# Antibody variants against a Levilactobacillus DsrE family protein

Target: MKLGVILESKDPETVWNALRFGVAGLEAGHAVHLFLMGGGVELATAGNARYDVTGELTRFETAGGTVLACGTCLKNRHLPSSPDCPAGTMTDCVDLVVWADKTVTF

Starting Fv: VH: EVQLVQSGAEVKKPGESLKISCKGSGYISDSDAFGWVRQMPGKGLEWMGMIFLKGSLTRYSPSFQGQVTISADKSITTAYLQWSSLKASDTAMYYCARAVVGGSPRGGAPWGQGTLVTVSS VL: DIVMTQTPLSSPVTLGQPASISCRSSQSFQNKAEAELISWLQQRPGQPPRLLIYKLSYRLSGVPDRFSGSGAGTDFTLKISRVEAEDVGVYYCMQSLQRRPTFGGGTKVEIK

A model of the two together, with the target as the first chain:
């Protein structure tokens, strides 16, 4: 099954759980693509001592997950694109939704 | 920094068994995967398969399915490549690599130094 | 499994001139997220391979900015804007869709 995950929040627990959901999907044999928008584009700095976002992102990508971030949302926050949050467009987000069998938003 | 250190070169005769190793050092997640790559003399790279440390899940290239065994010991972060009966055509350099199957290579994307396996009578 | 076909097999280049290496997949990478699973490796003579480009277009730390990756669908390209002597070696594309990586056949870059 193809799962599309949209993350709109910078809240550490929400970000951490979105990534945990993705890892669980990948480990169950699904394809999972993650698209970041709004606050979610701050994923690279969202973690803390309680919620290890960096560790969970590593697990997600090692298991075959991919990440794209809304370029406009990054620009509006004066954030650069990075290898952790490669820039994409809203067309890429629509393409993800069309690709997916199911989508989930966090 | 993640580093991969492979076992030393091997000289074997056809029909003998062999198990070579790849030990990871540094931070290694249980979601990490170790891949094995063959390079025959003067040839390109051939993906043989990989193992995810979590659950010991393996993936084999169709060309190598049933020809080798890939295994791991998670407690010492070591992956293994094993033949039950070597053939002269198994003479090659064998690399292990941290398999970056998607996304950023956090902690690097190291390759081992290679293990030369020579099978001759 | 997805077959990755590289061209050319050999690319002799004059120092300081560009090189372009093509990789074509047997299946289309349907969107930008799937294309992020394209990588490029360099193997210098007598050395293990090393990762150059990951997520289609990102250089690994320490890789010179003369290397760039791009592509979509079935067609992917590694470009070297100005070939230097240290760039001699064999370059491989790699895909890792569905945790089943495969390599292209390799392209030898050499100085003529």
């Amino acid at each position: 099954m193809k799962l599309g995950v949209i993350l709109e929040s910078k809240d550490p627990e929400t970000v951490w759980n979105a990534l945990r959901f993705g890892v669980a999907g990948l480990e169950a044999g699904h394809a999972v693509h993650l698209f970041l928008m709004g606050g979610g584009v701050e994923l690279a700095t969202a973690g803390n001592a309680r919620y290890d976002v960096t560790g969970e992102l590593t697990r997600f990508e090692t298991a075959g997950g991919t990440v794209l971030a809304c370029g406009t949302c990054l620009k509006n926050r004066h954030l650069p694109s990075s290898p952790d949050c490669p820039a994409g467009t809203m067309t890429d987000c629509v393409d993800l939704v069309v690709w997916a069998d199911k989508t989930v938003t966090f | 920094e993640v580093q991969l250190v492979q076992s030393g070169a091997e000289v074997k005769k056809p029909g003998e068994s062999l198990k070579i190793s790849c030990k990871g050092s540094g931070y290694i997640s249980d979601s990490d995967a170790f891949g094995w790559v063959r390079q025959m003399p003067g040839k390109g790279l051939e993906w043989m398969g990989m193992i995810f440390l979590k659950g010991s899940l393996t993936r084999y290239s169709p060309s190598f399915q049933g020809q080798v065994t890939i295994s791991a010991d998670k407690s010492i972060t070591t992956a293994y490549l094993q033949w039950s009966s070597l053939k002269a055509s198994d003479t090659a350099m064998y690399y292990c690599a941290r398999a970056v199957v998607g996304g950023s290579p956090r902690g690097g994307a190291p390759w081992g130094q290679g293990t030369l396996v020579t099978v001759s009578s | 499994d997805i077959v990755m076909t590289q061209t050319p097999l050999s690319s002799p280049v004059t120092l300081g001139q560009p090189a372009s290496i093509s990789c074509r997949s047997s299946q289309s990478f349907q969107n930008k997220a799937e294309a992020e699973l394209i990588s490029w490796l360099q193997q210098r003579p007598g050395q293990p391979p090393r990762l150059l480009i990951y997520k289609l277009s990102y250089r690994l730390s320490g890789v010179p900015d003369r290397f760039s990756g791009s592509g979509a669908g079935t067609d992917f390209t590694l470009k070297i804007s100005r070939v230097e002597a240290e760039d001699v070696g064999v370059y491989y594309c790699m895909q890792s869709l569905q945790r089943r990586p495969t390599f292209g056949g390799g392209t030898k870059v050499e100085i003529k």

The target's site centres on a helix bearing Thr58, Arg59, Glu61 and Thr62, the Thr66–Leu68 strand and the loop around Pro83. An interface score computed from predicted structures underlies every outcome, so neither structures nor effects are measured.

Antibody residues are marked VH or VL, and unmarked residues are the target's. Numbering is sequential along each chain. The parent is the best design so far.

## The CDR-L2 loop

Q: What does VL p.Tyr58Ala do?

A: It is predicted to weaken binding. The tyrosine rests against Ser82, Pro83 and Pro86, and aromatic rings suit proline surfaces. Alanine probably forfeits that packing, though the variant cannot be placed reliably.

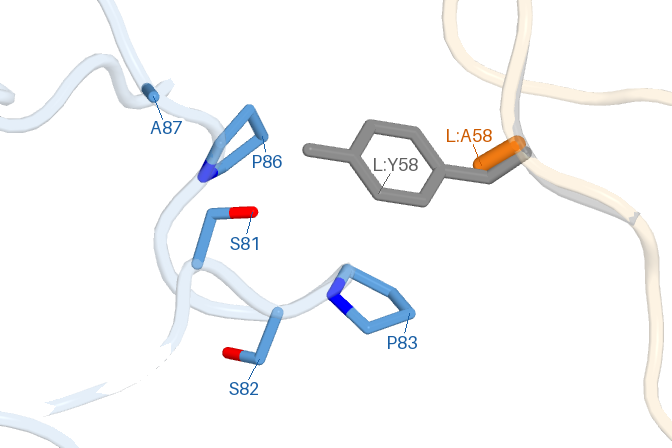
VL p.Tyr58Ala overlaid on the parent's pose near Pro83 and Pro86, with the old side chain gray, the new orange and target residues blue. Throughout, dashed lines are the polar contacts of just the one model drawn; a bond that most other predictions lack is treated as absent in the text.

Q: How does VL p.Lys55Tyr fare?

A: It underperforms badly in silico. The lysine forms a salt bridge with Glu61 and a hydrogen bond to the Pro83 backbone. No dependable pose emerges with tyrosine, but losing the positive charge is a plausible cause.

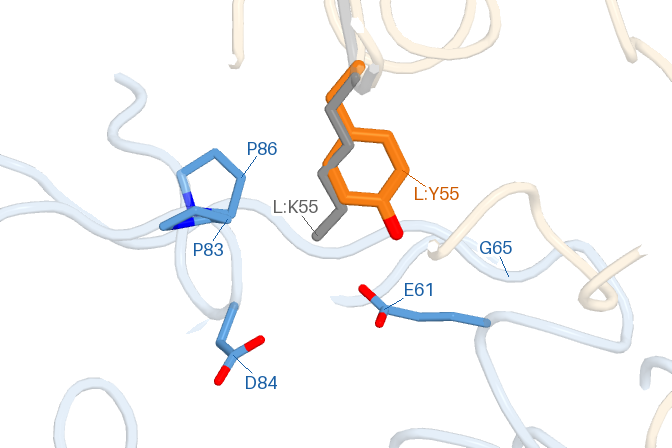
VL p.Lys55Tyr overlaid on the parent's pose near Glu61 and Pro83.

## CDR-H3 and CDR-L1

Q: What follows from VH p.Gly102Trp / VL p.Asn31Gly?

A: The modelled interaction gets weaker. The original glycine only grazes Glu61, as the asparagine does His33, Asp95 and Trp99. With the variant's pose uncertain, these faint contacts do not explain the loss.

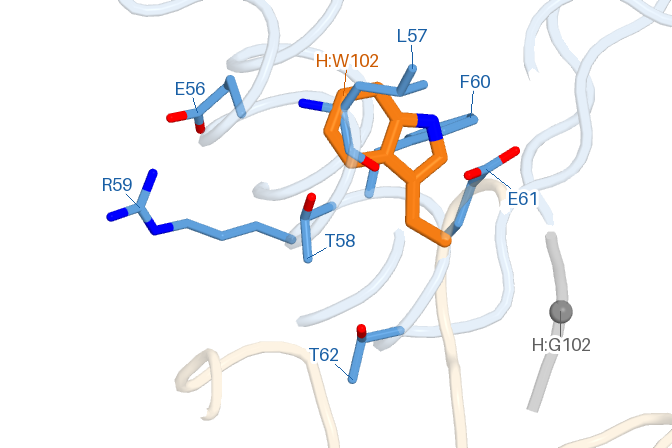
VH p.Gly102Trp overlaid on the parent's pose near Glu61 and Thr62.

Q: What about VL p.Glu36Leu?

A: It is predicted to strengthen binding greatly and is carried forward. Glutamate hydrogen-bonds to the Val67 backbone and lies against Leu68 and Pro86. Leucine instead meets Thr66 and Leu68, while VL Ala33 gains a backbone hydrogen bond to Thr66. This largely nonpolar patch seems to prefer a hydrocarbon to a charge.

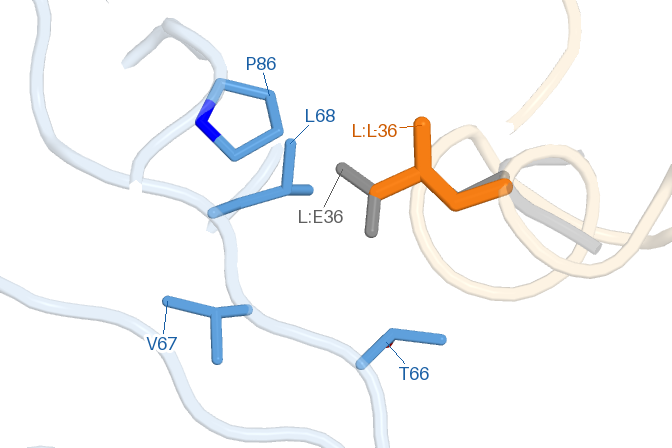
VL p.Glu36Leu beside Thr66, Val67 and Leu68.

## Loops around the Thr62 helix

Q: Does VH p.Val101Pro / VL p.Arg99Gly make a difference?

A: The pair is predicted to be tolerated, without gain, so the parent stays. Proline settles against Thr62, while glycine gives up arginine's hydrogen bond to the Leu26 backbone. Gains and losses, including others along VL, may cancel.

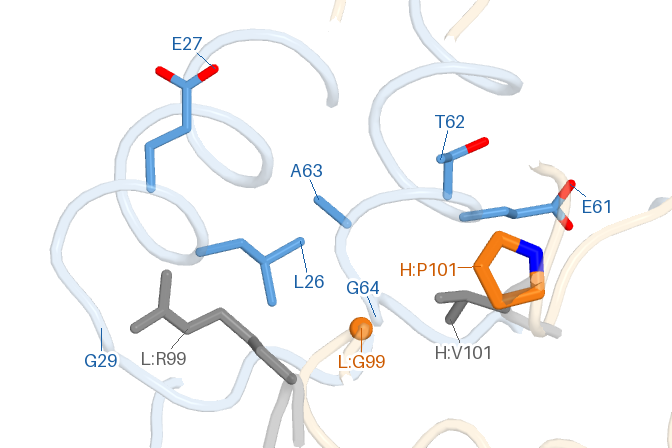
VH p.Val101Pro / VL p.Arg99Gly with Leu26 and Thr62.

Q: And VH p.Lys54Arg / VL p.Arg99Gly?

A: This variant outperforms the parent in silico and replaces it. Like the lysine, VH Arg54 lies against the similarly charged Arg59, but it adds a backbone hydrogen bond there and a salt bridge with Glu56. VH Phe52 also reaches Arg59, while the glycine again loses Leu26. The new bridge may help, although neither substitution is tested alone.

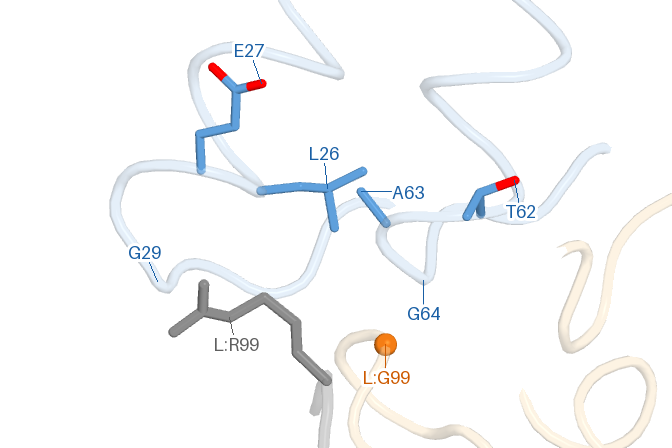
VL p.Arg99Gly near Leu26 and Ala63.

Q: What is the effect of VH p.Ala99Asn?

A: The modelled interaction is essentially unchanged, and alanine stays. Its backbone hydrogen bond to Thr62 gives way to glancing contacts with Thr58 and Thr62, suggesting that this CDR-H3 bond is dispensable.

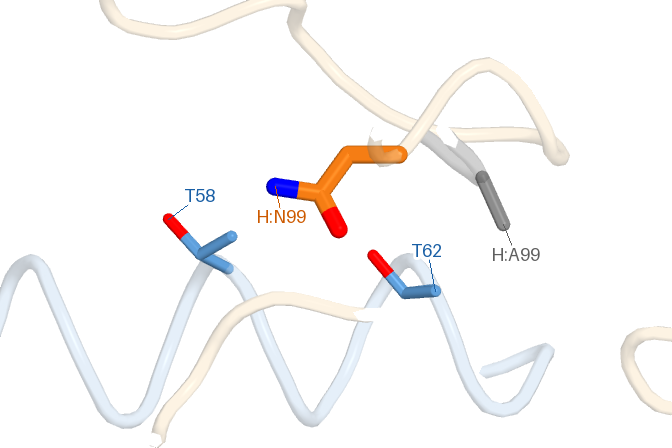
VH p.Ala99Asn beside Thr58 and Thr62.

Q: How does VH p.Ser31His / VH p.Phe52Tyr compare?

A: It is expected to be a weaker binder. Histidine keeps serine's Gly55 contacts and adds a hydrogen bond to Asp52, but tyrosine loses phenylalanine's packing against Ala63. VH Arg54 also loses its bond and packing with Arg59, and VL Glu34 its bond to Trp99. Added bulk at either position may unsettle the fit.

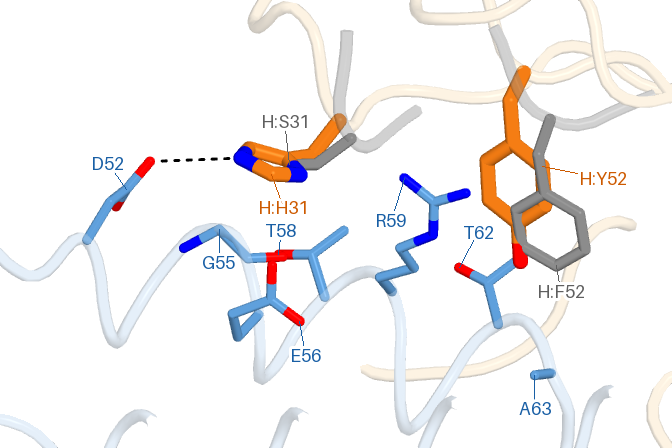
VH p.Ser31His / VH p.Phe52Tyr with Asp52, Gly55, Arg59 and Ala63.

Q: What comes of VH p.Asp32Thr / VL p.Gly99Thr?

A: It matches the parent in silico and is not kept. VH position 32 stays peripheral, brushing Thr62 instead of Thr58. VL Thr99 gains a hydrogen bond to the Ala63 backbone as VH Arg59 loses one, possibly an even trade.

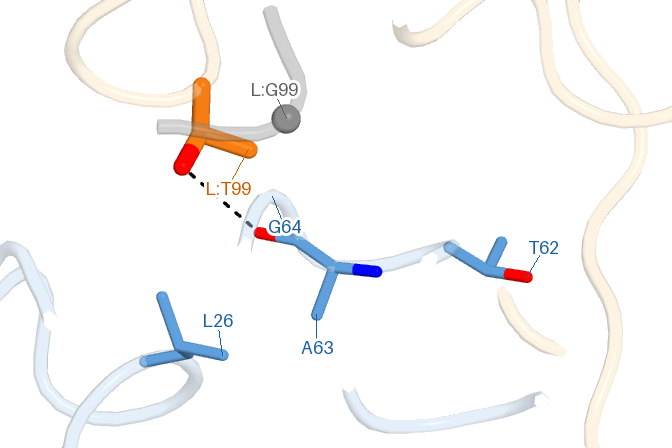
VL p.Gly99Thr beside Ala63 and Gly64.

## CDR-L1 and the target's strands

Q: What happens with VL p.Ala33Ser / VL p.Glu34Asp?

A: Predicted binding holds steady, and the parent stands. Serine keeps alanine's contact with His33 but lacks its backbone bond to Thr66. The shorter acid hydrogen-bonds to His33 instead of Trp99, so this edge appears adaptable.

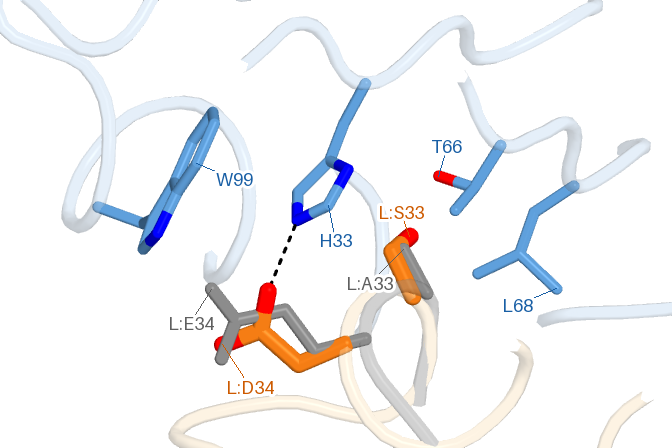
VL p.Ala33Ser / VL p.Glu34Asp with His33, Thr66 and Trp99.

Q: And with VL p.Lys32Val / VL p.Ala33Met?

A: These substitutions are predicted to be neutral and are not retained. Methionine extends beyond alanine's contacts to Leu34, Val67 and Leu68. Valine keeps Asp92 but drops lysine's Leu68 packing and bond to the Ala87 backbone, and VL Leu36 also leaves Leu68. The new packing may merely replace the old.

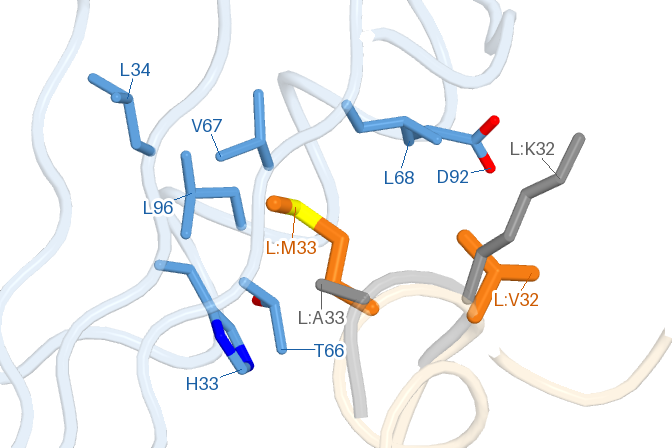
VL p.Lys32Val / VL p.Ala33Met with His33, Leu68 and Asp92.

## The VH loops

Q: Where does VH p.Arg59Met / VH p.Arg106Gly lead?

A: The pair is predicted to be damaging. VH Arg59 hydrogen-bonds to the Leu26 and Ala63 backbones, while VH Arg106 bonds to Thr58 and forms salt bridges with Glu61 and Asp84. Neither replacement keeps a lasting contact, and VH Ser104 loses its bonds to both acids. Either missing arginine could be responsible.

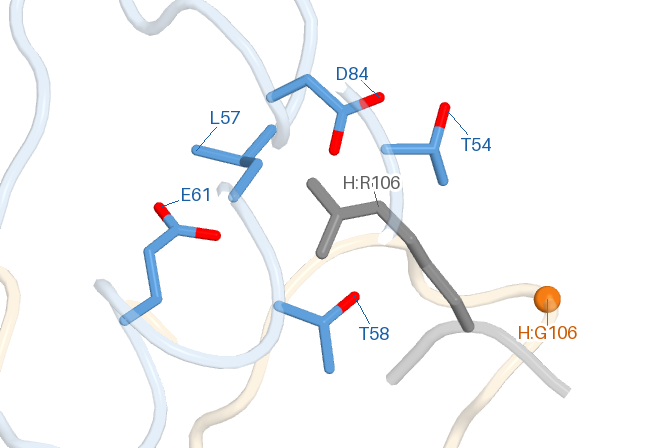
VH p.Arg106Gly near Thr58, Glu61 and Asp84.

Q: What does VH p.Asp32Thr do alone?

A: It performs like the parent in silico and is left behind. Both residues skim the helix from CDR-H1, and a new backbone bond between VH Ser31 and the target's Arg59 brings no evident benefit.

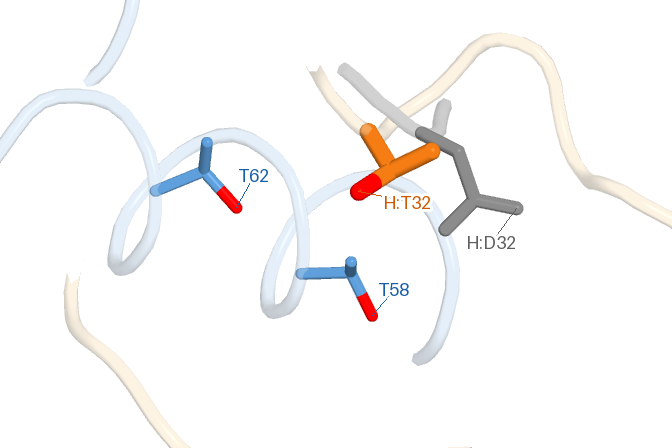
VH p.Asp32Thr near Thr58 and Thr62.

Q: How about VH p.Ser104Gly / VH p.Arg106Lys?

A: Modelled binding hardly moves, so the parent remains. Glycine sheds serine's bonds to Glu61, Pro83 and Asp84, and lysine retains only arginine's Asp84 salt bridge. A positive charge there may be enough.

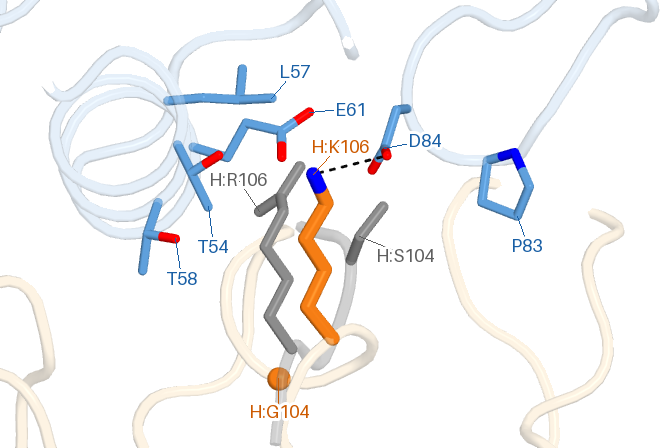
VH p.Ser104Gly / VH p.Arg106Lys with Glu61, Pro83 and Asp84.

Q: What results from VH p.Gly55Asp / VH p.Val100Gly?

A: The modelled interaction gets stronger, and both substitutions are kept. Where glycine has no stable contact, VH Asp55 forms a salt bridge with Arg59, despite nearby Glu27. VH position 100 only brushes Thr62 either way. VH Met50 gains packing against Thr62, while VH Arg54 and VH Ser104 lose some hydrogen bonds. Charge pairing or a more flexible CDR-H3 could explain the gain.

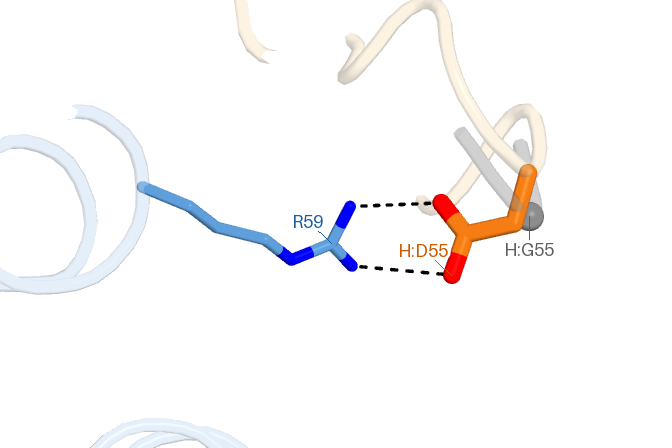
VH p.Gly55Asp beside the target's Arg59.

## The whole interface

The best design carries VH p.Lys54Arg / VH p.Gly55Asp / VH p.Val100Gly / VL p.Glu36Leu / VL p.Arg99Gly and is expected to be a much stronger binder than the start.

Final Fv: VH: EVQLVQSGAEVKKPGESLKISCKGSGYISDSDAFGWVRQMPGKGLEWMGMIFLRDSLTRYSPSFQGQVTISADKSITTAYLQWSSLKASDTAMYYCARAGVGGSPRGGAPWGQGTLVTVSS VL: DIVMTQTPLSSPVTLGQPASISCRSSQSFQNKAEALLISWLQQRPGQPPRLLIYKLSYRLSGVPDRFSGSGAGTDFTLKISRVEAEDVGVYYCMQSLQGRPTFGGGTKVEIK

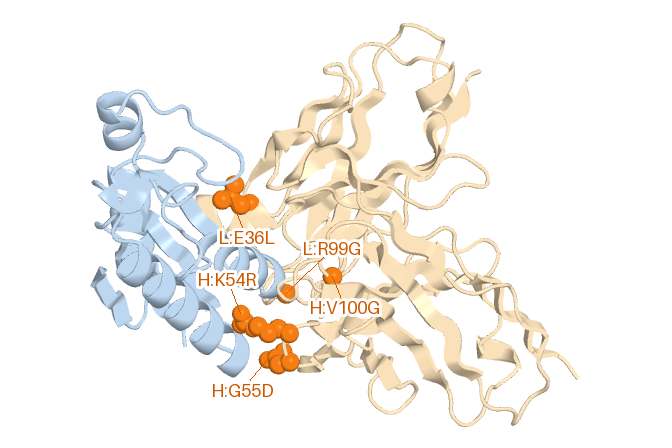
The final complex, with the target pale blue, the antibody pale orange and side chains that differ from the start as orange spheres.

The predictions most clearly favor three VL features: nonpolar leucine at 36 against Leu68, positively charged lysine at 55 facing Glu61, and an aromatic ring at 58 over Pro83 and Pro86. On evidence from paired substitutions, they also favor VH Arg54 and VH Asp55 opposite Glu56 and Arg59, a hydrogen-bond donor at VH 59, and arginine or lysine at VH 106 near Asp84.

VH 32, VH 99 and VL 32–34 appear permissive. The models discourage enlarging VH 31 and 52 together, combining VH Trp102 with VL Gly31, or stripping the charges from both VH 59 and VH 106.